# A nanobody against riboflavin kinase

Our starting design is a nanobody modelled against riboflavin kinase from the Patescibacteria group. The structures and the direction of every change in binding are computed, with no measurement to confirm them.

Target sequence: MQKCYRGVVIRGESTGTKLGFPTANIALEDVNISGTYAGTVVVDDILYEAGIYANQRRNILETHILDFSGDLYGKTITVTLHEKIRNDEEFINKKILSKTIANDILRVREYFDKP

Starting nanobody: EVQLVESGGGLVQPGGSLRLSCAASGRTKRIFTMAWYRQAPGKGRELVAGIIVFEIIRYADSVKGRFTISRDNAKNTLYLQMNSLRPEDTAVYYCAAGRRKPGRGNALDPENFDYWGQGTLVTVSS

A model of the two together, with the target as the first chain:
């Protein structure tokens, strides 16, 4: 079943943003989810596709909206998890992490492009 | 392909109730958005109610408080409970469902729906 989370986009840094994958983050109070998901974001009734990371260390959902270049700080968004694409991993260096995030984005696009 | 089949239309007196159903079949896995539209004679098609990504419900102002949209995700069936019906509710009611790539305007705009049913006629008359 899909899990749905609603919150106000908060100010803060994320590893993805520093690596060129900016995120819109909301508070995550559900302690029972982990990993990276393909999912959707709705803001102002506009639907977007996203890669979503459940960051339990920082208690946030980090959402990277595909093909989007706006700032959602202070807006309320609804995030829906559709399919888990990767479990949490430890990374040796930034280059491996960056390649992993890029691959996650490709997998998210593949998920939504499937017939 | 996805196929949408509406049922439950008919003739009803003012103040009466009807419940419309829309059964979705085929490749329904990635249907995120479903809605009811209606078209009265001589008028354009208008949104009645919609559900965005299983959670976000919107109603046309003219039906708020009288109509209730719901979805049974296990059966892939969309419902519209219509209470306190009025003659101006007379129309063909269409079910719509969407899998389109998003990022384009309101999720309930008709351009964002890939699949449409054949329609079911609702007539509210004495």
């Amino acid at each position: 079943m899909q899990k749905c989370y609603r919150g106000v986009v908060i100010r803060g840094e994320s590893t993805g943003t520093k690596l060129g994958f900016p995120t819109a983050n909301i508070a995550l109070e559900d302690v029972n989810i982990s990993g990276t998901y393909a999912g959707t974001v709705v803001v102002d009734d506009i639907l977007y596709e996203a890669g979503i990371y459940a960051n339990q260390r920082r208690n946030i959902l980090e959402t990277h909206i595909l093909d989007f270049s706006g700032d959602l700080y202070g807006k309320t968004i609804t995030v829906t998890l559709h399919e888990k694409i990767r479990n949490d991993e430890e990374f040796i260096n930034k280059k491996i992490l960056s390649k992993t995030i890029a691959n996650d984005i490709l997998r998210v696009r593949e998920y939504f492009d499937k017939p | 392909e996805v196929q949408l089949v509406e049922s439950g239309g008919g003739l009803v007196q003012p103040g009466g109730s009807l419940r419309l159903s829309c059964a979705a079949s085929g490749r329904t896995k990635r249907i995120f958005t479903m809605a009811w539209y209606r078209q009265a004679p001589g008028k354009g098609r208008e949104l009645v109610a919609g559900i965005i990504v299983f959670e976000i419900i919107r109603y046309a102002d003219s039906v708020k408080g009288r109509f209730t949209i719901s979805r049974d995700n296990a059966k892939n069936t969309l419902y519209l409970q219509m209470n306190s019906l009025r003659p101006e509710d007379t129309a063909v009611y269409y079910c719509a469902a969407g899998r389109r790539k998003p990022g384009r305007g309101n999720a309930l705009d008709p351009e964002n729906f890939d699949y449409w049913g054949q329609g079911t006629l609702v007539t509210v008359s004495s």

We number each chain sequentially, without an antibody scheme. The nanobody's CDR1 reaches a target helix, with R30 on target Y111 and F32 against target F112 and H82. CDR2 lies across the target's strands, and its R58 forms a salt bridge with target D45. In CDR3, G103 and A107 hydrogen-bond backbone to backbone with target L47 and D45, respectively. Each candidate is made from the incumbent, the best design so far, and compared with it.

## The surface around target D45 and L47

We begin in CDR3 with G103R, R104N and N106L. Predicted affinity is far lower. The original R104 and N106 only graze the target, whereas G103 bonds to its backbone. Glycine may allow a shape that this pairing needs, but the candidate has no reliable pose, and we cannot separate the mutations.

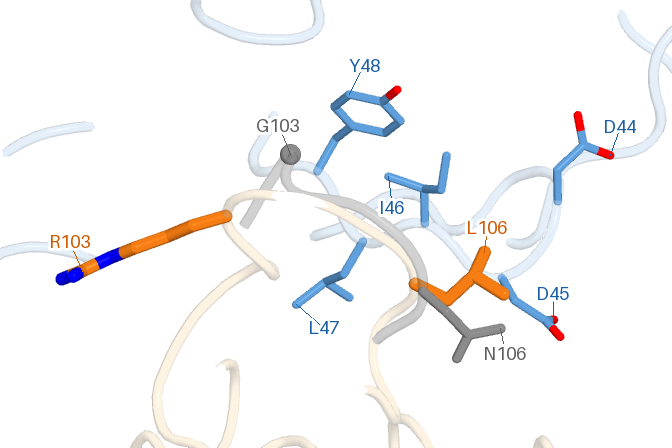
G103R and N106L laid onto the earlier pose near target D45 and L47, with old side chains gray, new ones orange and target residues blue. Each close-up shows one of several predicted models, with close polar atoms joined by dashes; a bond that most other predictions lack is treated as absent in the text.

In CDR2, V53Y with F54T is predicted to be strongly deleterious. The incumbent rests V53 on target L47 and T80, and F54 on target Q2. With both replaced, the nanobody finds no convincing placement.

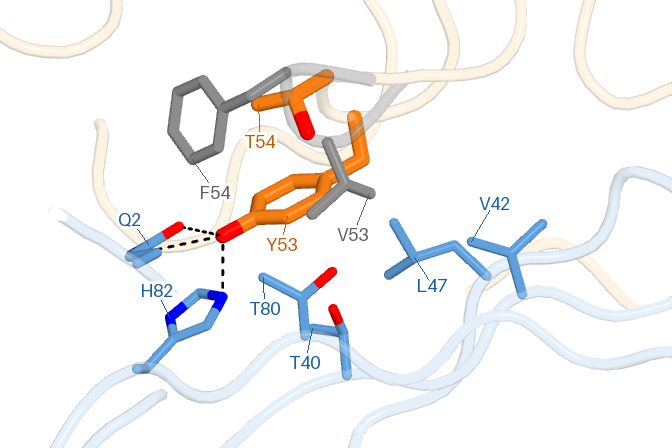
V53Y and F54T beside target Q2, L47 and T80.

What about V53Y alone? It too is expected to reduce affinity sharply, again leaving the pose uncertain. This mutation is thus enough to account for the previous result, probably because tyrosine is too bulky for valine's place against the strands.

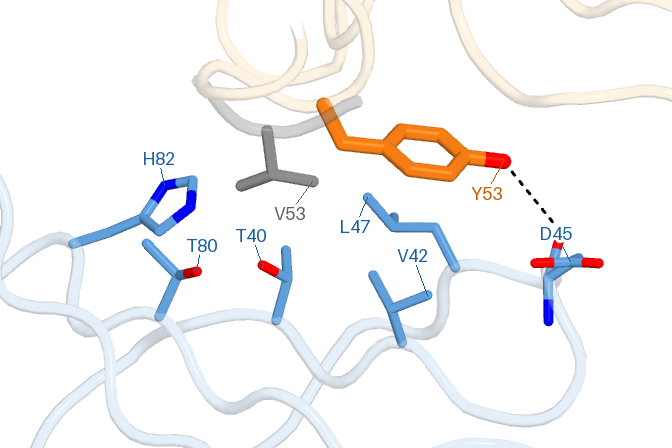
V53Y among target T40, L47, T80 and H82.

Pairing I52L with G103N gives what is expected to be a much weaker binder. The original residues meet target D45 and L47, respectively, and their replacements cannot be placed with confidence. Losing the glycine is again a suspect, though leucine's different branching could also matter.

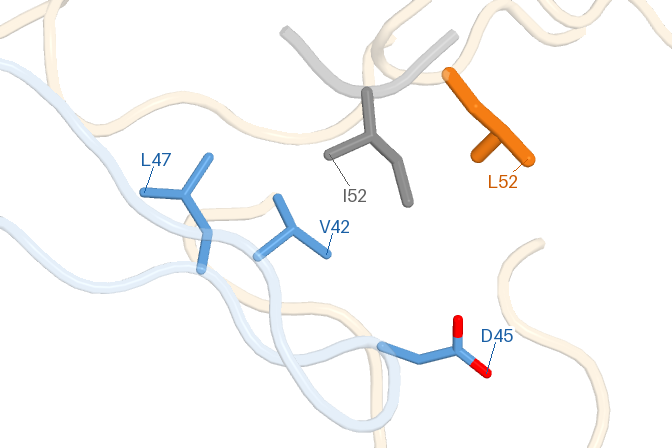
I52L near target V42, D45 and L47.

Next come E55R, I56L and R58K, and predicted affinity is much lower. In the incumbent, E55 lies on target C4, I56 covers target V42 and T78, and R58 pairs with target D45. Charge and shape change together here, and without a dependable pose we cannot apportion blame. The starting design remains the incumbent.

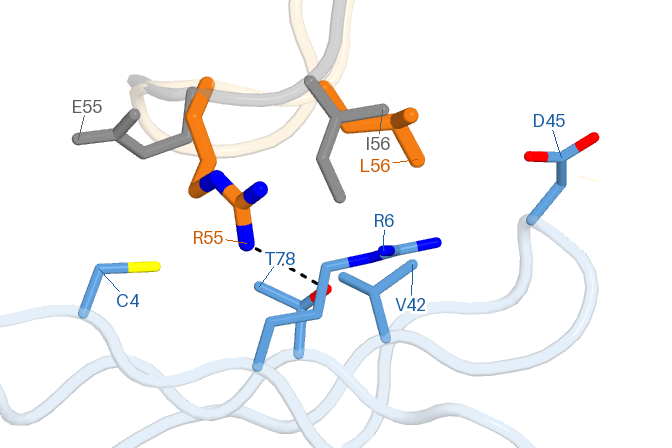
I56L and E55R with target C4, V42 and T78.

## The target helix and neighbouring strands

Turning to CDR1, R27F with F32L is predicted to be highly beneficial. Position 27 just brushes target P115 either way. L32 keeps the contact with target F112 and trades target H82 for L47. Nearby, binder R30 gains packing and a backbone hydrogen bond with target F112, and binder K29 settles on target D113, although binder P102 leaves target E49. The smaller leucine may let the loop sit closer to the helix, but neither mutation is tested alone. Both go into the new incumbent.

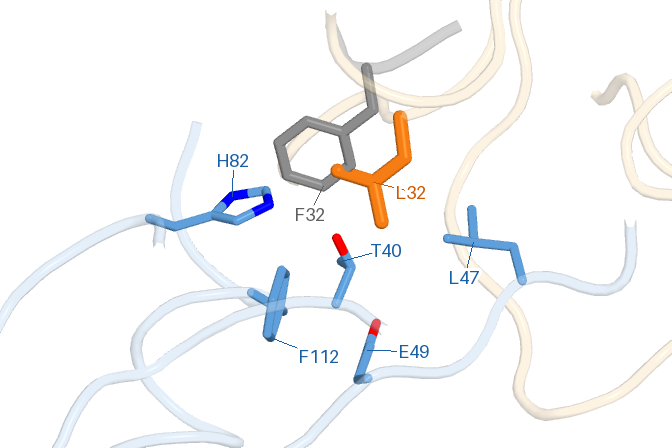
F32L beside target L47, H82 and F112.

Now consider V53I, F54L and I56L, which are expected to reduce affinity greatly. Beforehand, V53 sits lightly against the strands, F54 covers target Q2, T80 and H82, and I56 lies on target V42 and T78. Afterwards, no trustworthy pose emerges. All the replacements are hydrophobic, which suggests that this surface also cares about shape.

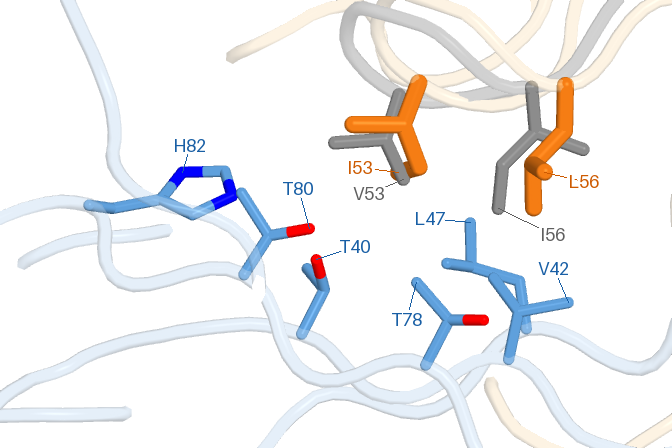
V53I and I56L with target V42, L47, T78 and T80.

With R100Y, P102Y and G103M in CDR3, predicted affinity is far lower. Y100 extends from target L47 to Y48 and E49, but Y102 finds no lasting partner, and M103 leans on target L47 without glycine's backbone bond. Binder R30 also loses its backbone hydrogen bond and packing with target Y111. The added bulk may shift the whole nanobody.

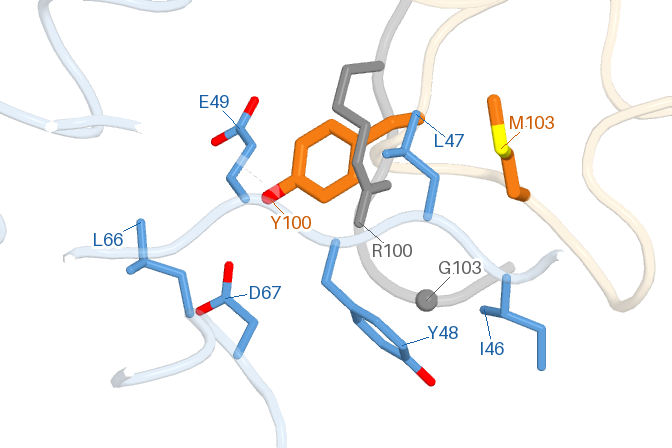
R100Y and G103M near target L47, Y48 and E49.

The combination R30L, I56V and R100D is predicted to be deleterious, though less severely. V56 and D100 retain their predecessors' packing partners. L30, however, gives up arginine's hydrogen bonds to target Y111, F112 and K114 and merely skims target Q2 and H82, while binder L32 comes off target F112. That loosening of CDR1 is a plausible cause, and we keep the incumbent.

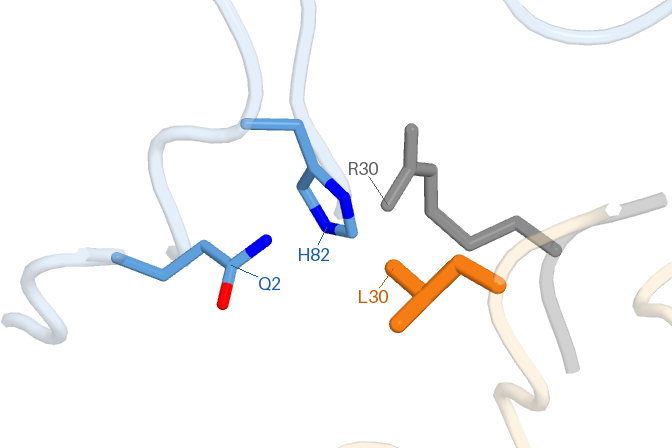
R30L near target Q2 and H82, with the old binder laid onto the new pose.

## CDR3 and the target's acidic residues

T33S together with A107K is expected to make a far weaker binder. T33 has only a glancing contact with target L47, while A107 bonds to the backbone of target D45. Lysine might seem suited to an acidic neighbour, yet there may be no room for it. The candidate's pose is too uncertain to tell.

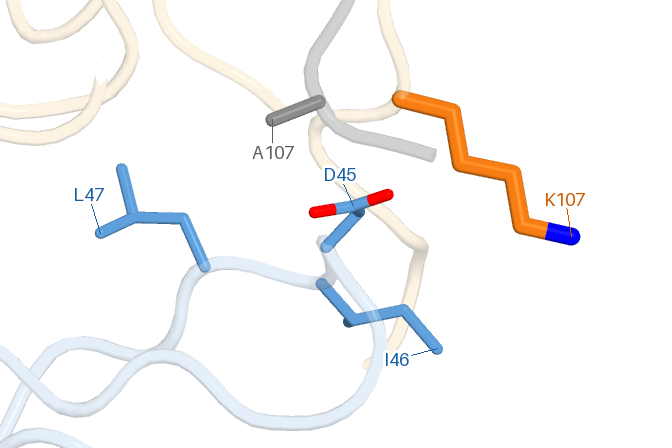
A107K beside target D45, I46 and L47.

The next candidate carries E55V, R100P and N106I, a set expected to enhance affinity. Where E55 has no stable contact in the incumbent, V55 rests on target C4. P100 stays against target L47, and I106 lightly touches target D44, D45 and I46. Binder V53 gains target T40, while some packing elsewhere is lost. Valine may suit the nonpolar cysteine, and proline may stiffen CDR3, but the credit belongs to the set, which we carry forward.

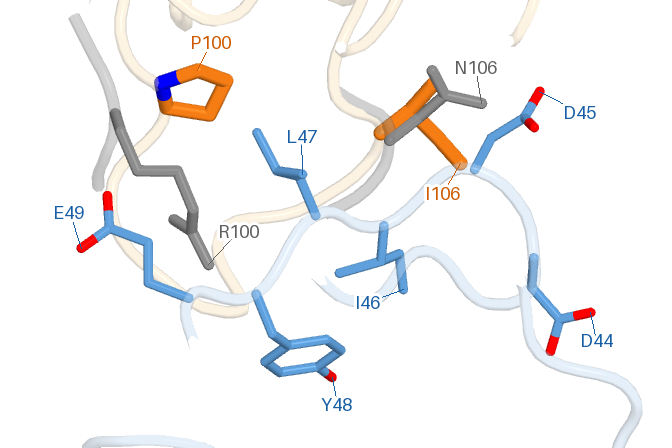
R100P and N106I with target D45, I46 and L47.

For K29S with R99T, predicted affinity is much lower, and the binding pose becomes unclear. K29 hardly engages the target. R99, by contrast, forms salt bridges with target E49 and D113, lies against target F112 and hydrogen-bonds to its backbone. A short, uncharged threonine is unlikely to do all that.

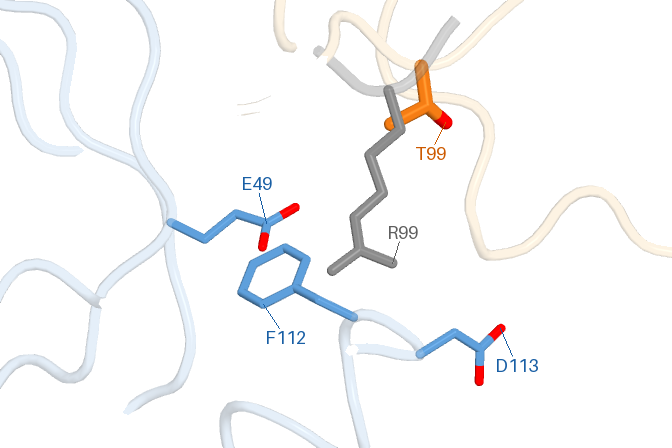
R99T near target E49, F112 and D113.

R99L by itself is predicted to be strongly deleterious. Leucine holds none of arginine's contacts. Some new ones appear elsewhere, but binder I56 leaves target V42 and T78, and binder R58 loses its salt bridge. We can infer that R99 helps seat the whole interface, and it stays.

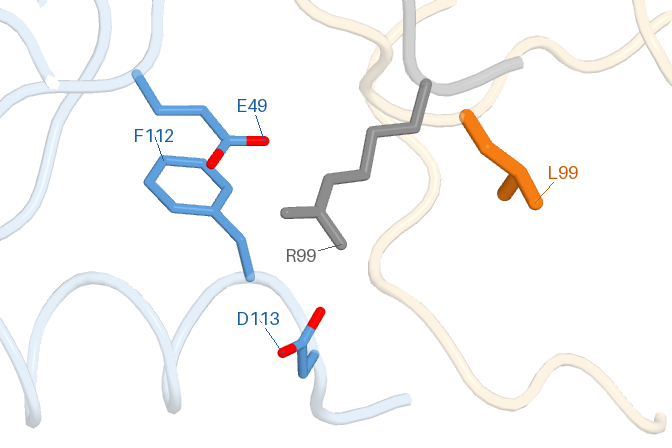
R99L with target E49, F112 and D113.

## The target loops around Q2, D45 and K114

Back in CDR2, F54D is predicted to be beneficial. Phenylalanine lies against target Q2, whereas aspartate has no persistent target contact, and binder P102 picks up target Y48. Perhaps an exposed position suits a charged group, though the contacts do not clearly explain the gain. This candidate becomes the incumbent.

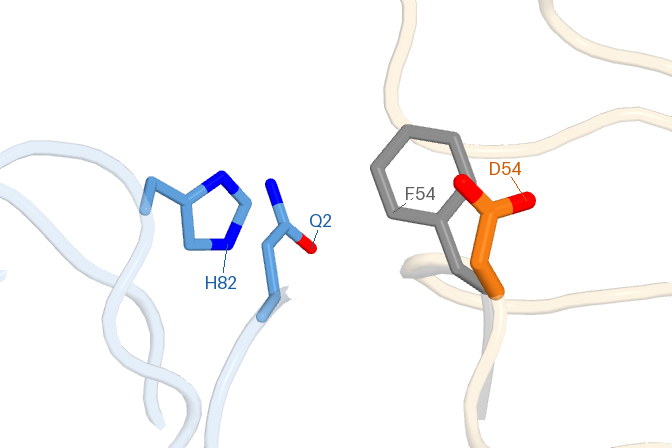
F54D near target Q2 and H82.

On its own, R58K is predicted to be neutral. Lysine preserves the salt bridge with target D45, so either positive side chain appears to serve. This hints that E55R or I56L drove the earlier loss, although the background has changed. The incumbent keeps R58.

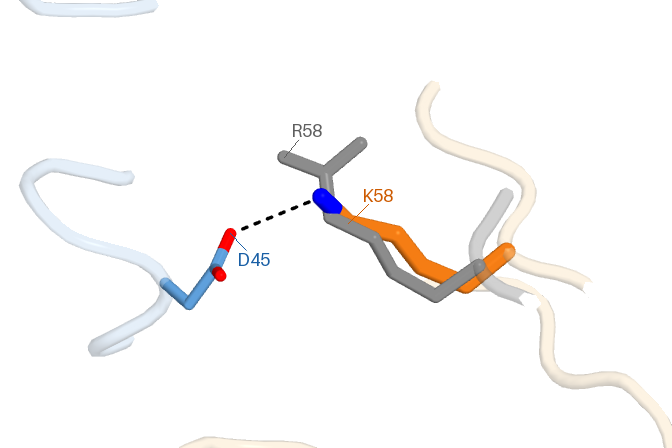
R58K beside target D45.

With K29S alone, predicted affinity is about the same. Serine sits against target D113, where lysine only skirts the end of the target chain. That points to R99T as the likely problem in the earlier pair, and the incumbent stands.

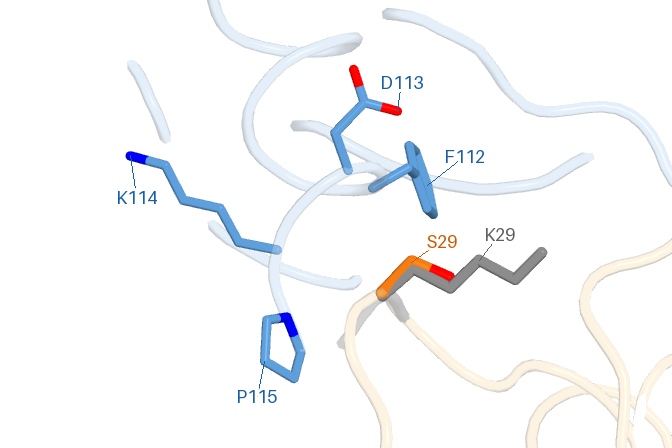
K29S with target F112, D113, K114 and P115.

## The interface as a whole

The best design overall carries R27F, F32L, F54D, E55V, R100P and N106I. It is expected to be a much stronger binder than the start, and its interface is modelled with confidence.

Final nanobody: EVQLVESGGGLVQPGGSLRLSCAASGFTKRILTMAWYRQAPGKGRELVAGIIVDVIIRYADSVKGRFTISRDNAKNTLYLQMNSLRPEDTAVYYCAAGRPKPGRGIALDPENFDYWGQGTLVTVSS

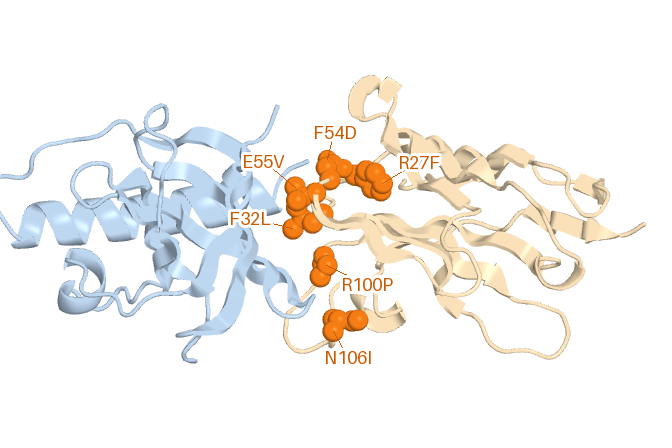
The final complex, with the target pale blue, the binder pale orange and side chains that differ from the start as orange spheres.

So what does this target want? At its helix, the predictions favor arginine at binder position 99, bridging target E49 and D113, and probably at position 30, bonding to the target backbone. Opposite target D45, position 58 takes either arginine or lysine.

Across the strands, they favor compact nonpolar side chains: binder L32, V53 and P100 around target L47, V55 on target C4, and I56 on target V42 and T78. Much of that evidence comes from grouped mutations. Position 54 fares better as aspartate than as phenylalanine.

The predictions argue most directly against tyrosine at 53 and leucine at 99. More tentatively, they disfavor leucine at 56 and larger residues in place of G103 and A107, where small side chains seem to let the two backbones meet.